# Editing a minibinder against a Mut7-C RNAse domain-containing protein

The target is a Mut7-C RNAse domain-containing protein from Nitrososphaerota.

Target sequence: MRRGASREPKFLTDSMHGKLTRWLRMLGYDTIYYPREDDEIVQKAYEEGRIVLTSDTELYKRILSMGGQSILLPLSGTENQLSHIAIHLMGEYGISYDDFLAVKFRLCSLCNGQLQPSSNKRWKCGSCGQEYWVGGHWKNITRTLERVRKLVEDLSKG

Starting binder: NSSFVENNLLVVQMRQAAIMFVEEAAETGDPEQARENLEELIEEAREIYEEFGLTEEQFEEGAEIVRREFEERLEEVFQ

This is the structural model for those sequences.
């Protein structure tokens, strides 16, 4: 499991996880949305050293059997999926839950490109031009992430 | 205690935003705008700190930590 892991975890999400992909990018994690066939997912994850995030038990087991990295996601909503990822990253990478769950404003949630300042409280993706800001949405985003943190606490207590 | 405050998600998130404001100021050359942005953020956070398990006193302690770190980073950029 820890063998082959990069210092900075990078992810690959399969189909049905587009919303999770955008959250992980907001949290500062290089994440590609790769809704392809299992053979292509395995190849891409291997080539780029990515942790495969999937709800498909067979894909999960296949990746682990080949020495790759994967997290088996619950079929529930994105908040519960983030809580499982948080626990995995703490255990395997030593990343604290509060550090994982803080928005970083580094990666474009739409295209995975790098963000850079463009004007007062505005950041822009250098690849696709999407703009982001620290403003009226940050409170709701942070409230959502506090709900995830509480789910982590519940899972940790058993 | 200060460890609980420093590691609280709301405080960590304010700290991340403060870093962004310093980086913006470095690009624009306008540290006063960054100070205004930080105080606006802290005022917005004041509306919700109880949802994160902070008392008023703990929130104000966290805001002061964020302000102190922010000013230190600004000084590093603008010397």
């Amino acid at each position: 499991m820890r063998r082959g892991a990069s210092r900075e975890p990078k992810f690959l999400t399969d189909s049905m996880h587009g919303k999770l992909t955008r959250w992980l990018r907001m949290l500062g994690y290089d994440t590609i949305y790769y809704p392809r066939e299992d053979d292509e997912i395995v190849q891409k994850a291997y080539e780029e050293g990515r942790i495969v995030l999937t709800s498909d038990t067979e894909l999960y087991k296949r990746i682990l059997s080949m020495g790759g990295q994967s997290i088996l996601l619950p079929l529930s909503g994105t908040e519960n999926q983030l809580s499982h990822i948080a626990i995995h990253l703490m255990g395997e990478y030593g990343i604290s839950y509060d550090d994982f769950l803080a928005v970083k404003f580094r990666l474009c949630s739409l295209c995975n490109g790098q963000l850079q300042p463009s004007s007062n409280k505005r950041w822009k993706c250098g690849s696709c031009g999407q703009e982001y800001w620290v403003g009226g949405h940050w409170k709701n985003i942070t409230r959502t992430l506090e709900r995830v943190r509480k789910l982590v606490e519940d899972l940790s207590k058993g | 205690n200060s460890s609980f405050v420093e590691n609280n998600l709301l405080v960590v998130q304010m700290r991340q935003a403060a870093i962004m404001f310093v980086e913006e100021a470095a690009e624009t050359g306008d540290p006063e705008q960054a100070r205004e942005n930080l105080e606006e953020l802290i005022e917005e956070a004041r509306e919700i700190y109880e949802e994160f398990g902070l008392t008023e006193e703990q929130f104000e302690e966290g805001a002061e930590i964020v302000r102190r770190e922010f000013e230190e980073r600004l000084e590093e950029v603008f010397q």

All structures and outcomes here are computed predictions, untested by experiment.

## Round 1

Binder Gln13, in helix 2, touches target Ala102 and Thr142 and hydrogen-bonds to the Val103 backbone. What does Gln13→Met do?

Predicted affinity is about unchanged, so the starting design stays. Methionine contacts target Ala102, Val103, Trp138, Thr142 and Leu145, and this wider packing may just offset the lost hydrogen bond.

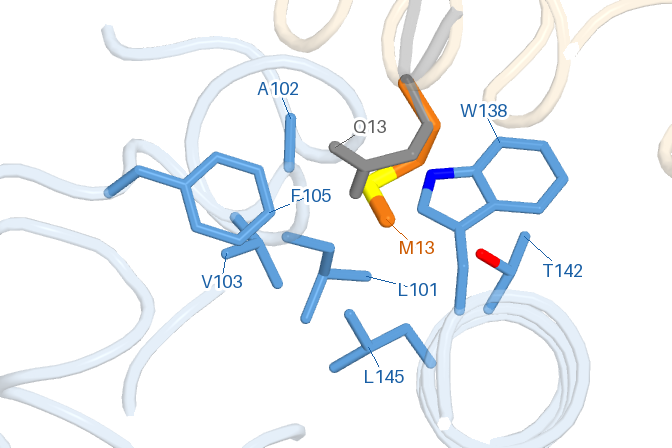
Gln13→Met, with the old side chain gray, the new one orange, and target residues including Val103, Trp138 and Thr142 blue. These views use one predicted model apiece and draw its polar contacts as dashes; a bond that most other predictions lack is treated as absent in the text.

## Round 2

In binder helix 3, Gln33 touches target Asn120, and Glu47 forms a salt bridge with target Lys139. How do Gln33→His and Glu47→Phe fare together?

Predicted affinity decreases sharply, and both edits are dropped. The variant cannot be placed reliably on the target. Phenylalanine cannot keep the salt bridge, a plausible cost, although either edit could be responsible.

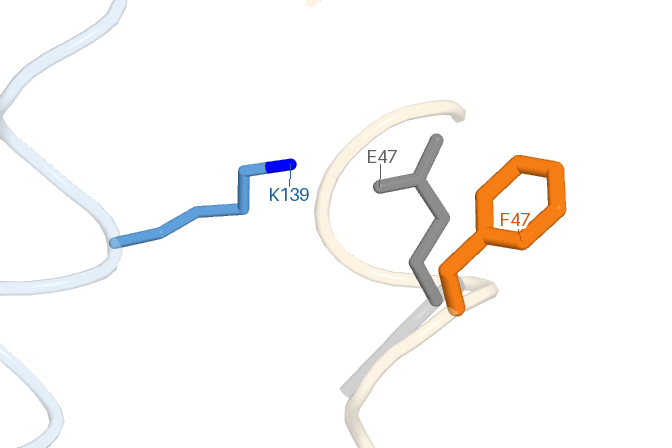
Glu47→Phe beside target Lys139, overlaid on the earlier design's pose.

## Round 3

Binder Asn8, in a loop, has no lasting target contact, while Glu51 in helix 3 pairs with target Arg143. What follows from Asn8→Thr with Glu51→Lys?

The variant is far inferior by the score and is discarded. Thr8 still makes no steady contact, Lys51 puts a positive charge beside target Arg143, and binder Glu24 loses its hold on target Trp123. Repulsion is a likely contributor, though the edits are not separated.

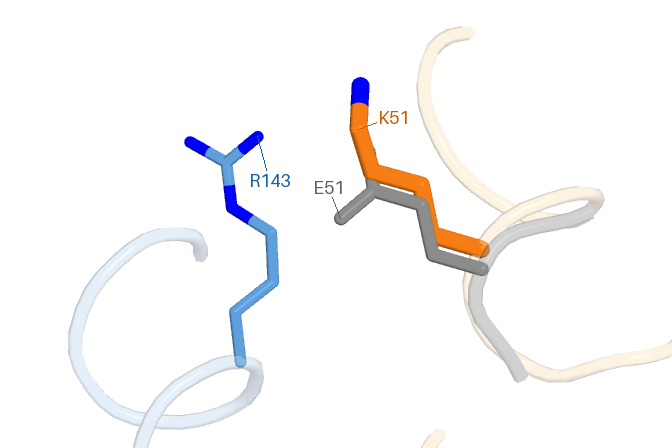
Glu51→Lys beside target Arg143.

## Round 4

Binder Gln13 rests against target Ala102 and Thr142 and bonds to the Val103 backbone. What happens when Gln13→Asn shortens it by one carbon?

Predicted affinity increases, making this the best design so far. Asn13 hydrogen-bonds to the target backbone at both Leu101 and Val103, and the backbone of binder Glu51 gains a bond to target Lys150. The shorter side chain probably positions its amide better against the target's main chain.

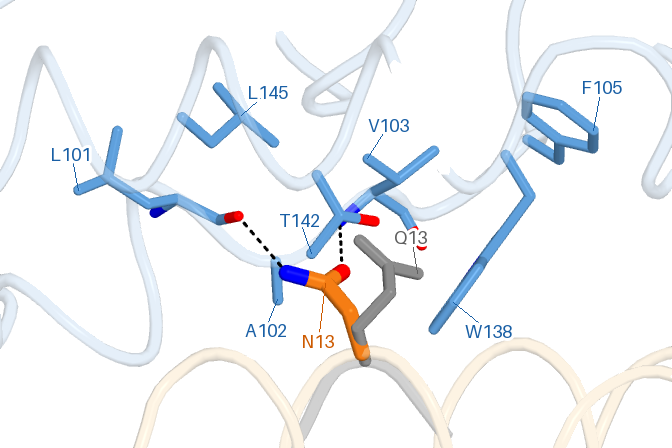
Gln13→Asn among target residues including Leu101, Ala102 and Val103.

## Round 5

Binder Met20, in helix 2, lies against target Phe105, Trp123 and Val134. What is the effect of Met20→Glu?

Predicted affinity is much lower, so methionine stays. No dependable model of the complex emerges. A carboxylate would probably pay heavily for shedding water against this hydrophobic patch.

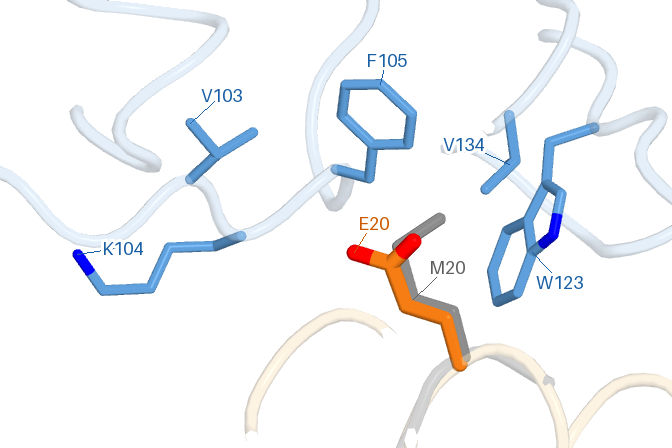
Met20→Glu overlaid on the earlier design's pose, near target Phe105, Trp123 and Val134.

## Round 6

Binder Ala17 in helix 2 grazes target Trp138, and binder Ile48 in helix 3 leans on target Lys139. How does Ala17→Val with Ile48→Glu compare?

The pair is inferior by the score and is not kept. Val17 only brushes target Phe105, Val134 and Trp138, while Glu48 forms salt bridges with target Lys139 and Arg143. These may not repay the loss of a hydrophobic side chain and of binder Asn13's bond to target Leu101, but neither edit is isolated.

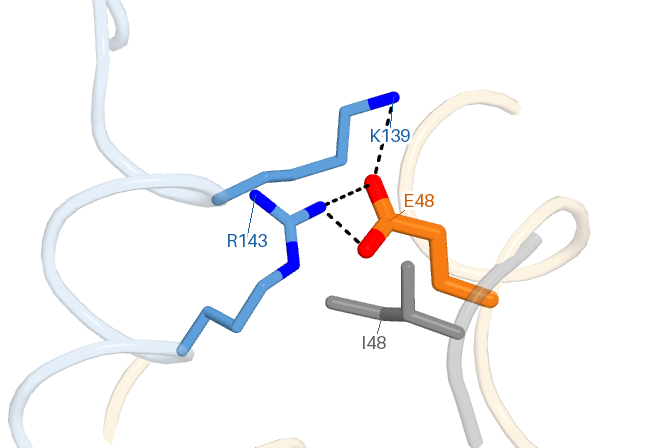
Ile48→Glu with target Lys139 and Arg143.

## Round 7

Binder Gln16 in helix 2 contacts target Ala102, and binder Glu44 in helix 3 skims target Gly135, Trp138 and Lys139. What comes of Gln16→Glu with Glu44→Asn?

Predicted affinity decreases greatly, and neither edit is retained. The binder's placement is too uncertain to read contacts from. A new charge near the target backbone could be costly, as could removing an acid near target Lys139.

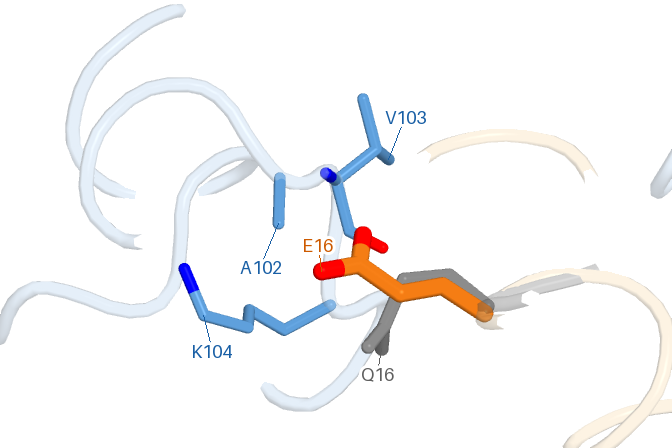
Gln16→Glu overlaid on the earlier design's pose, beside target Ala102, Val103 and Lys104.

## Round 8

Neither binder Thr28 in helix 2 nor Ile65 in helix 4 touches the target consistently. What do Thr28→Phe and Ile65→Met do?

Predicted affinity is higher, and both edits join Asn13 in the best design so far. Phe28 covers the target strand at Pro117, Ser118 and Ser119, while Met65 makes no steady contact. Binder Asn7 and Leu9 also pick up target Asp98. The ring probably helps by extending the interface, though Met65 could contribute indirectly.

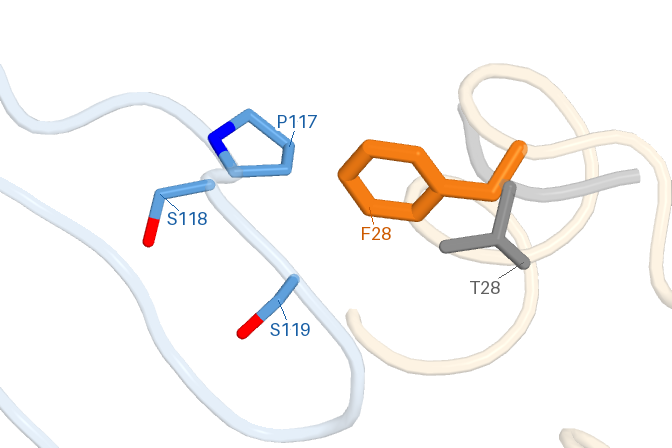
Thr28→Phe with target Pro117, Ser118 and Ser119.

## Round 9

Binder Ala17 only just reaches target Trp138. How does the bulkier Ala17→Leu fare?

It is about level by the score, so alanine stays. Leu17 meets target Phe105 and Trp138, but binder Asn13 trades its bond to target Leu101 for one to Thr142, and contacts with target Asp98 disappear. The gains and losses may cancel.

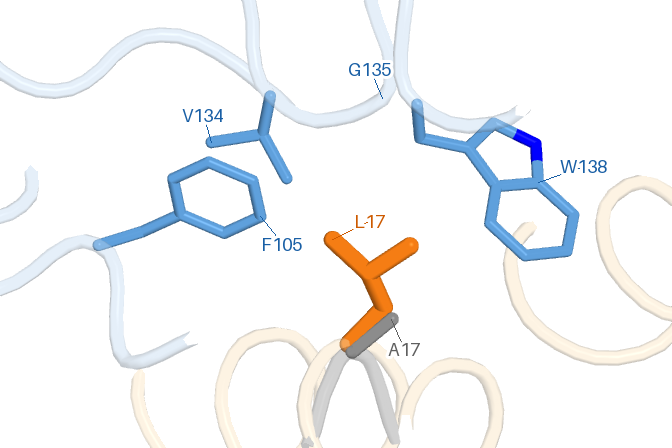
Ala17→Leu near target Phe105, Val134 and Trp138.

## Round 10

Binder Leu41, in helix 3, sits against target Trp138. What does Leu41→Ile change?

Predicted affinity holds roughly steady, and leucine is retained. Ile41 touches the same tryptophan, as binder Glu44 now does too, suggesting that this spot accepts either hydrophobic shape.

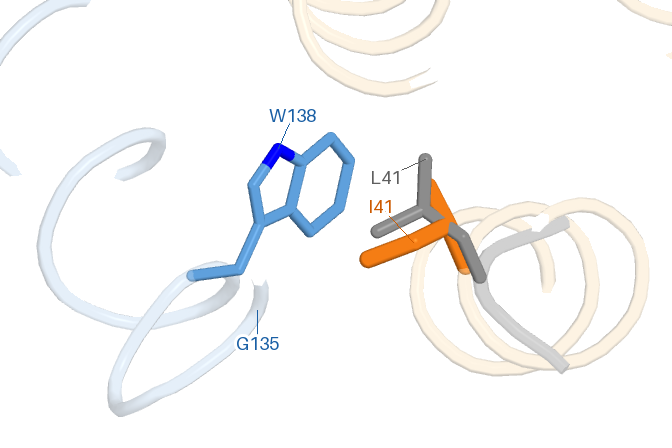
Leu41→Ile beside target Gly135 and Trp138.

## Round 11

Binder Glu24, in helix 2, lies against target Trp123 and hydrogen-bonds to it and to the Lys121 backbone. Binder Glu51 pairs with target Arg143. What results from Glu24→Tyr with Glu51→Lys?

Predicted affinity is lower, so both glutamates stay. Tyr24 touches target Ser119 and Asn120 without the old hydrogen bonds, and Lys51 again faces a like charge. Either change could explain the loss.

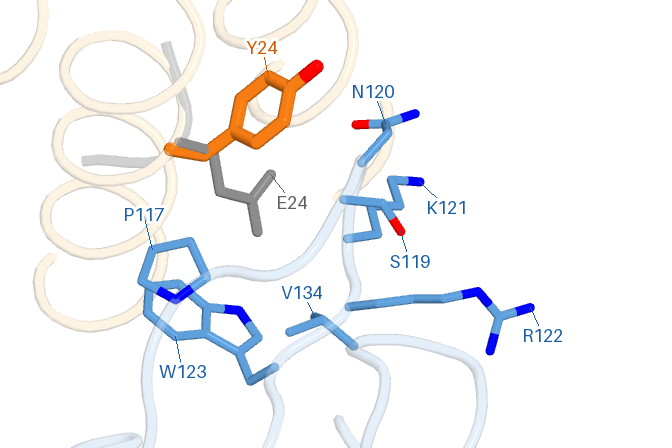
Glu24→Tyr among target residues including Ser119, Asn120, Lys121 and Trp123.

## Round 12

What if binder Glu24, with its bonds to target Lys121 and Trp123, is changed alone by Glu24→Lys?

Predicted affinity decreases, and the edit is set aside. Lys24 contacts target Pro117, Asn120 and Lys121 and bonds to the backbone of Asn120 and Arg122. Like tyrosine, it gives up target Trp123, suggesting that glutamate's particular bonds are worth more than the replacements.

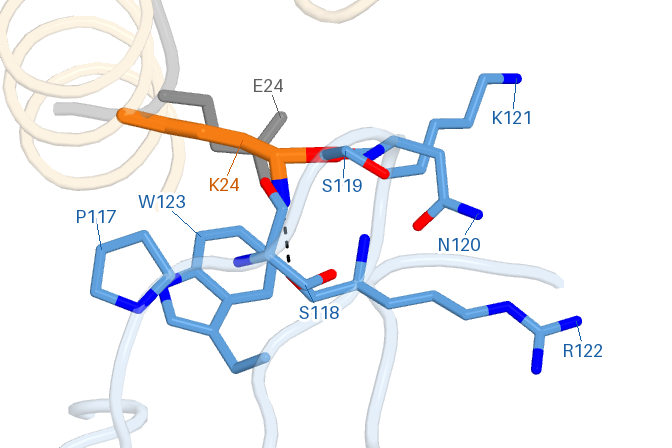
Glu24→Lys along target residues Pro117 to Trp123.

## Round 13

Binder Ala17 lightly touches target Trp138, while binder Met20, a helical turn away, contacts target Phe105, Trp123 and Val134. How do Ala17→Ile and Met20→Ala fare together?

The variant is superior by the score and becomes the best design so far. Ile17 meets target Phe105 and Trp138, Ala20 still reaches target Phe105 and Trp123, and binder Glu44 gains a hydrogen bond to target Trp138. Since leucine at 17 made similar contacts without benefit, redistributing bulk may be what helps, but neither edit is tested alone.

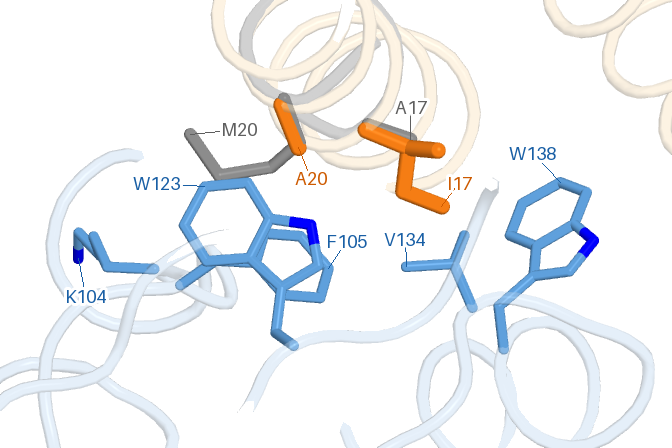
Ala17→Ile and Met20→Ala near target Phe105, Trp123 and Trp138.

## Round 14

Binder Asn13 bonds to the target backbone at Leu101 and Val103, and binder Phe28 covers target Pro117 to Ser119. What happens with Asn13→Gln and Phe28→Thr?

Predicted affinity is lower, so Asn13 and Phe28 remain. Gln13 packs more widely but loses the bond to target Leu101, and Thr28 leaves the strand uncovered. Both losses plausibly matter, in keeping with rounds 4 and 8.

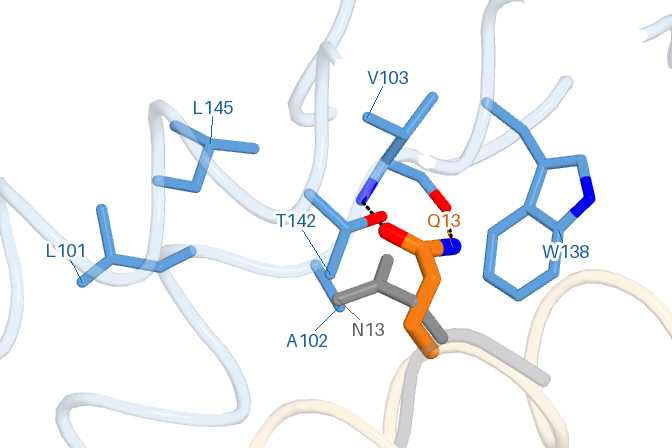
Asn13→Gln among target residues including Leu101, Val103 and Trp138.

## Round 15

Binder Ala45, in helix 3, rests on target Trp138. What does Ala45→Gly do?

Predicted affinity is about the same, and alanine is kept. Gly45 scarcely reaches the ring, so the methyl group appears to contribute little.

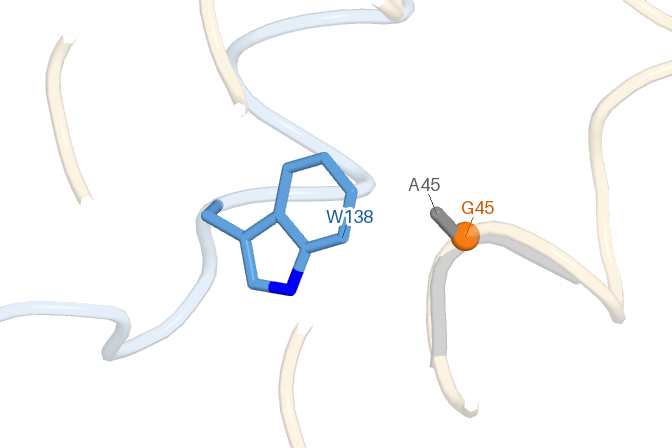
Ala45→Gly beside target Trp138.

## Round 16

Binder Gln16 now touches target Ala102 and Val103 and hydrogen-bonds to the Val103 backbone. How does Gln16→Lys compare?

It is far inferior by the score and is rejected. Lys16 keeps only target Ala102, which binder Val12 no longer touches. Together with round 7, this suggests that a neutral amide suits the site better than either charge.

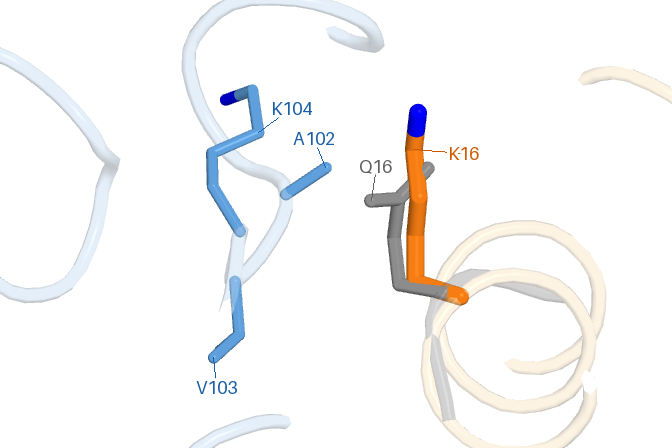
Gln16→Lys with target Ala102, Val103 and Lys104.

## Round 17

In binder helix 3, Glu47 pairs with target Lys139, and Phe52 lies across target Thr142, Arg143 and Glu146. What follows from Glu47→Lys with Phe52→Thr?

Predicted affinity decreases steeply, and the pair is dropped. Neither new residue holds a target contact, and binder Asn13 loses its bond to target Leu101. Removing both the salt bridge and the ring probably loosens helix 3 from the target, in unknown shares.

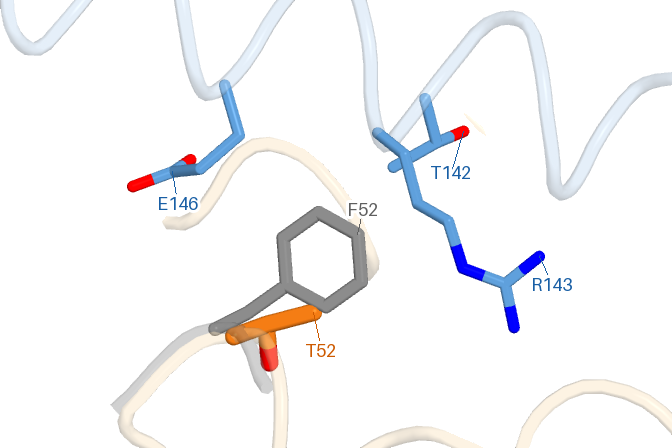
Phe52→Thr with target Thr142, Arg143 and Glu146.

## Round 18

In binder helix 2, Leu10 contacts target Trp138, and Phe21 contacts target Lys121 and Val134. What do Leu10→Arg and Phe21→Ala do?

Predicted affinity is far lower, and neither edit is adopted. No trustworthy bound arrangement is found. Burying a charge or leaving a cavity could each disrupt hydrophobic packing.

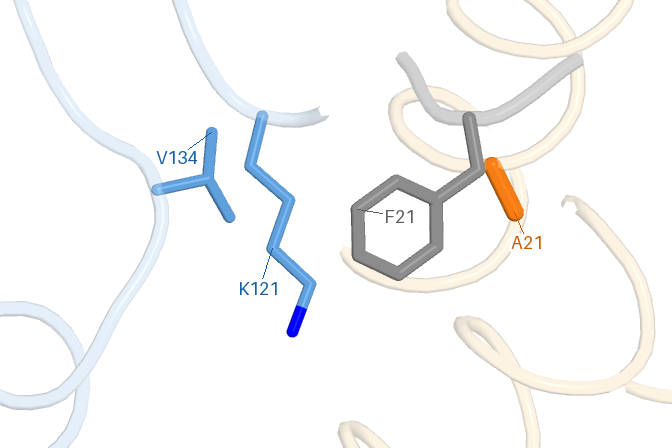
Phe21→Ala overlaid on the earlier design's pose, beside target Lys121 and Val134.

## What the predictions favor

The best design overall carries Gln13→Asn, Ala17→Ile, Met20→Ala, Thr28→Phe and Ile65→Met. Its predicted affinity is far higher than the starting design's, and its interface is modelled with confidence.

Final binder: NSSFVENNLLVVNMRQIAIAFVEEAAEFGDPEQARENLEELIEEAREIYEEFGLTEEQFEEGAEMVRREFEERLEEVFQ

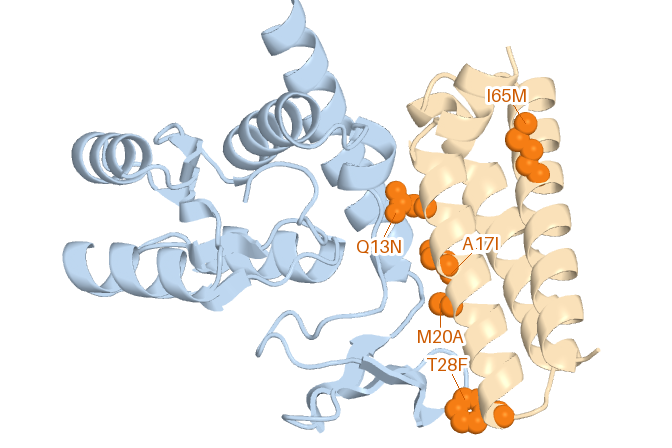
The final complex, with the target pale blue, the binder pale orange, and side chains that differ from the start as orange spheres.

Binder helices 2 and 3 carry the interface. On helix 2, the predictions favor neutral amides, Asn13 and Gln16, against the target backbone from Leu101 to Val103, and Glu24 bonded to target Lys121 and Trp123. They favor hydrophobic residues at binder positions 10, 17, 20 and 21 against target Phe105, Trp123, Val134 and Trp138, with Ile17 and Ala20 as a pair. An aromatic ring at 28 appears to extend the interface usefully over target Pro117.

On helix 3, they favor acids at 47 and 51 facing target Lys139 and Arg143, and a large hydrophobic side chain at 52, although this evidence comes from paired edits. Positions 41 and 45 tolerate the small changes tried.

The changes to avoid, by these predictions, are charge at 16 or in the hydrophobic patch, lysine opposite the target's basic residues, and giving up well-placed hydrogen bonds merely to touch more surface.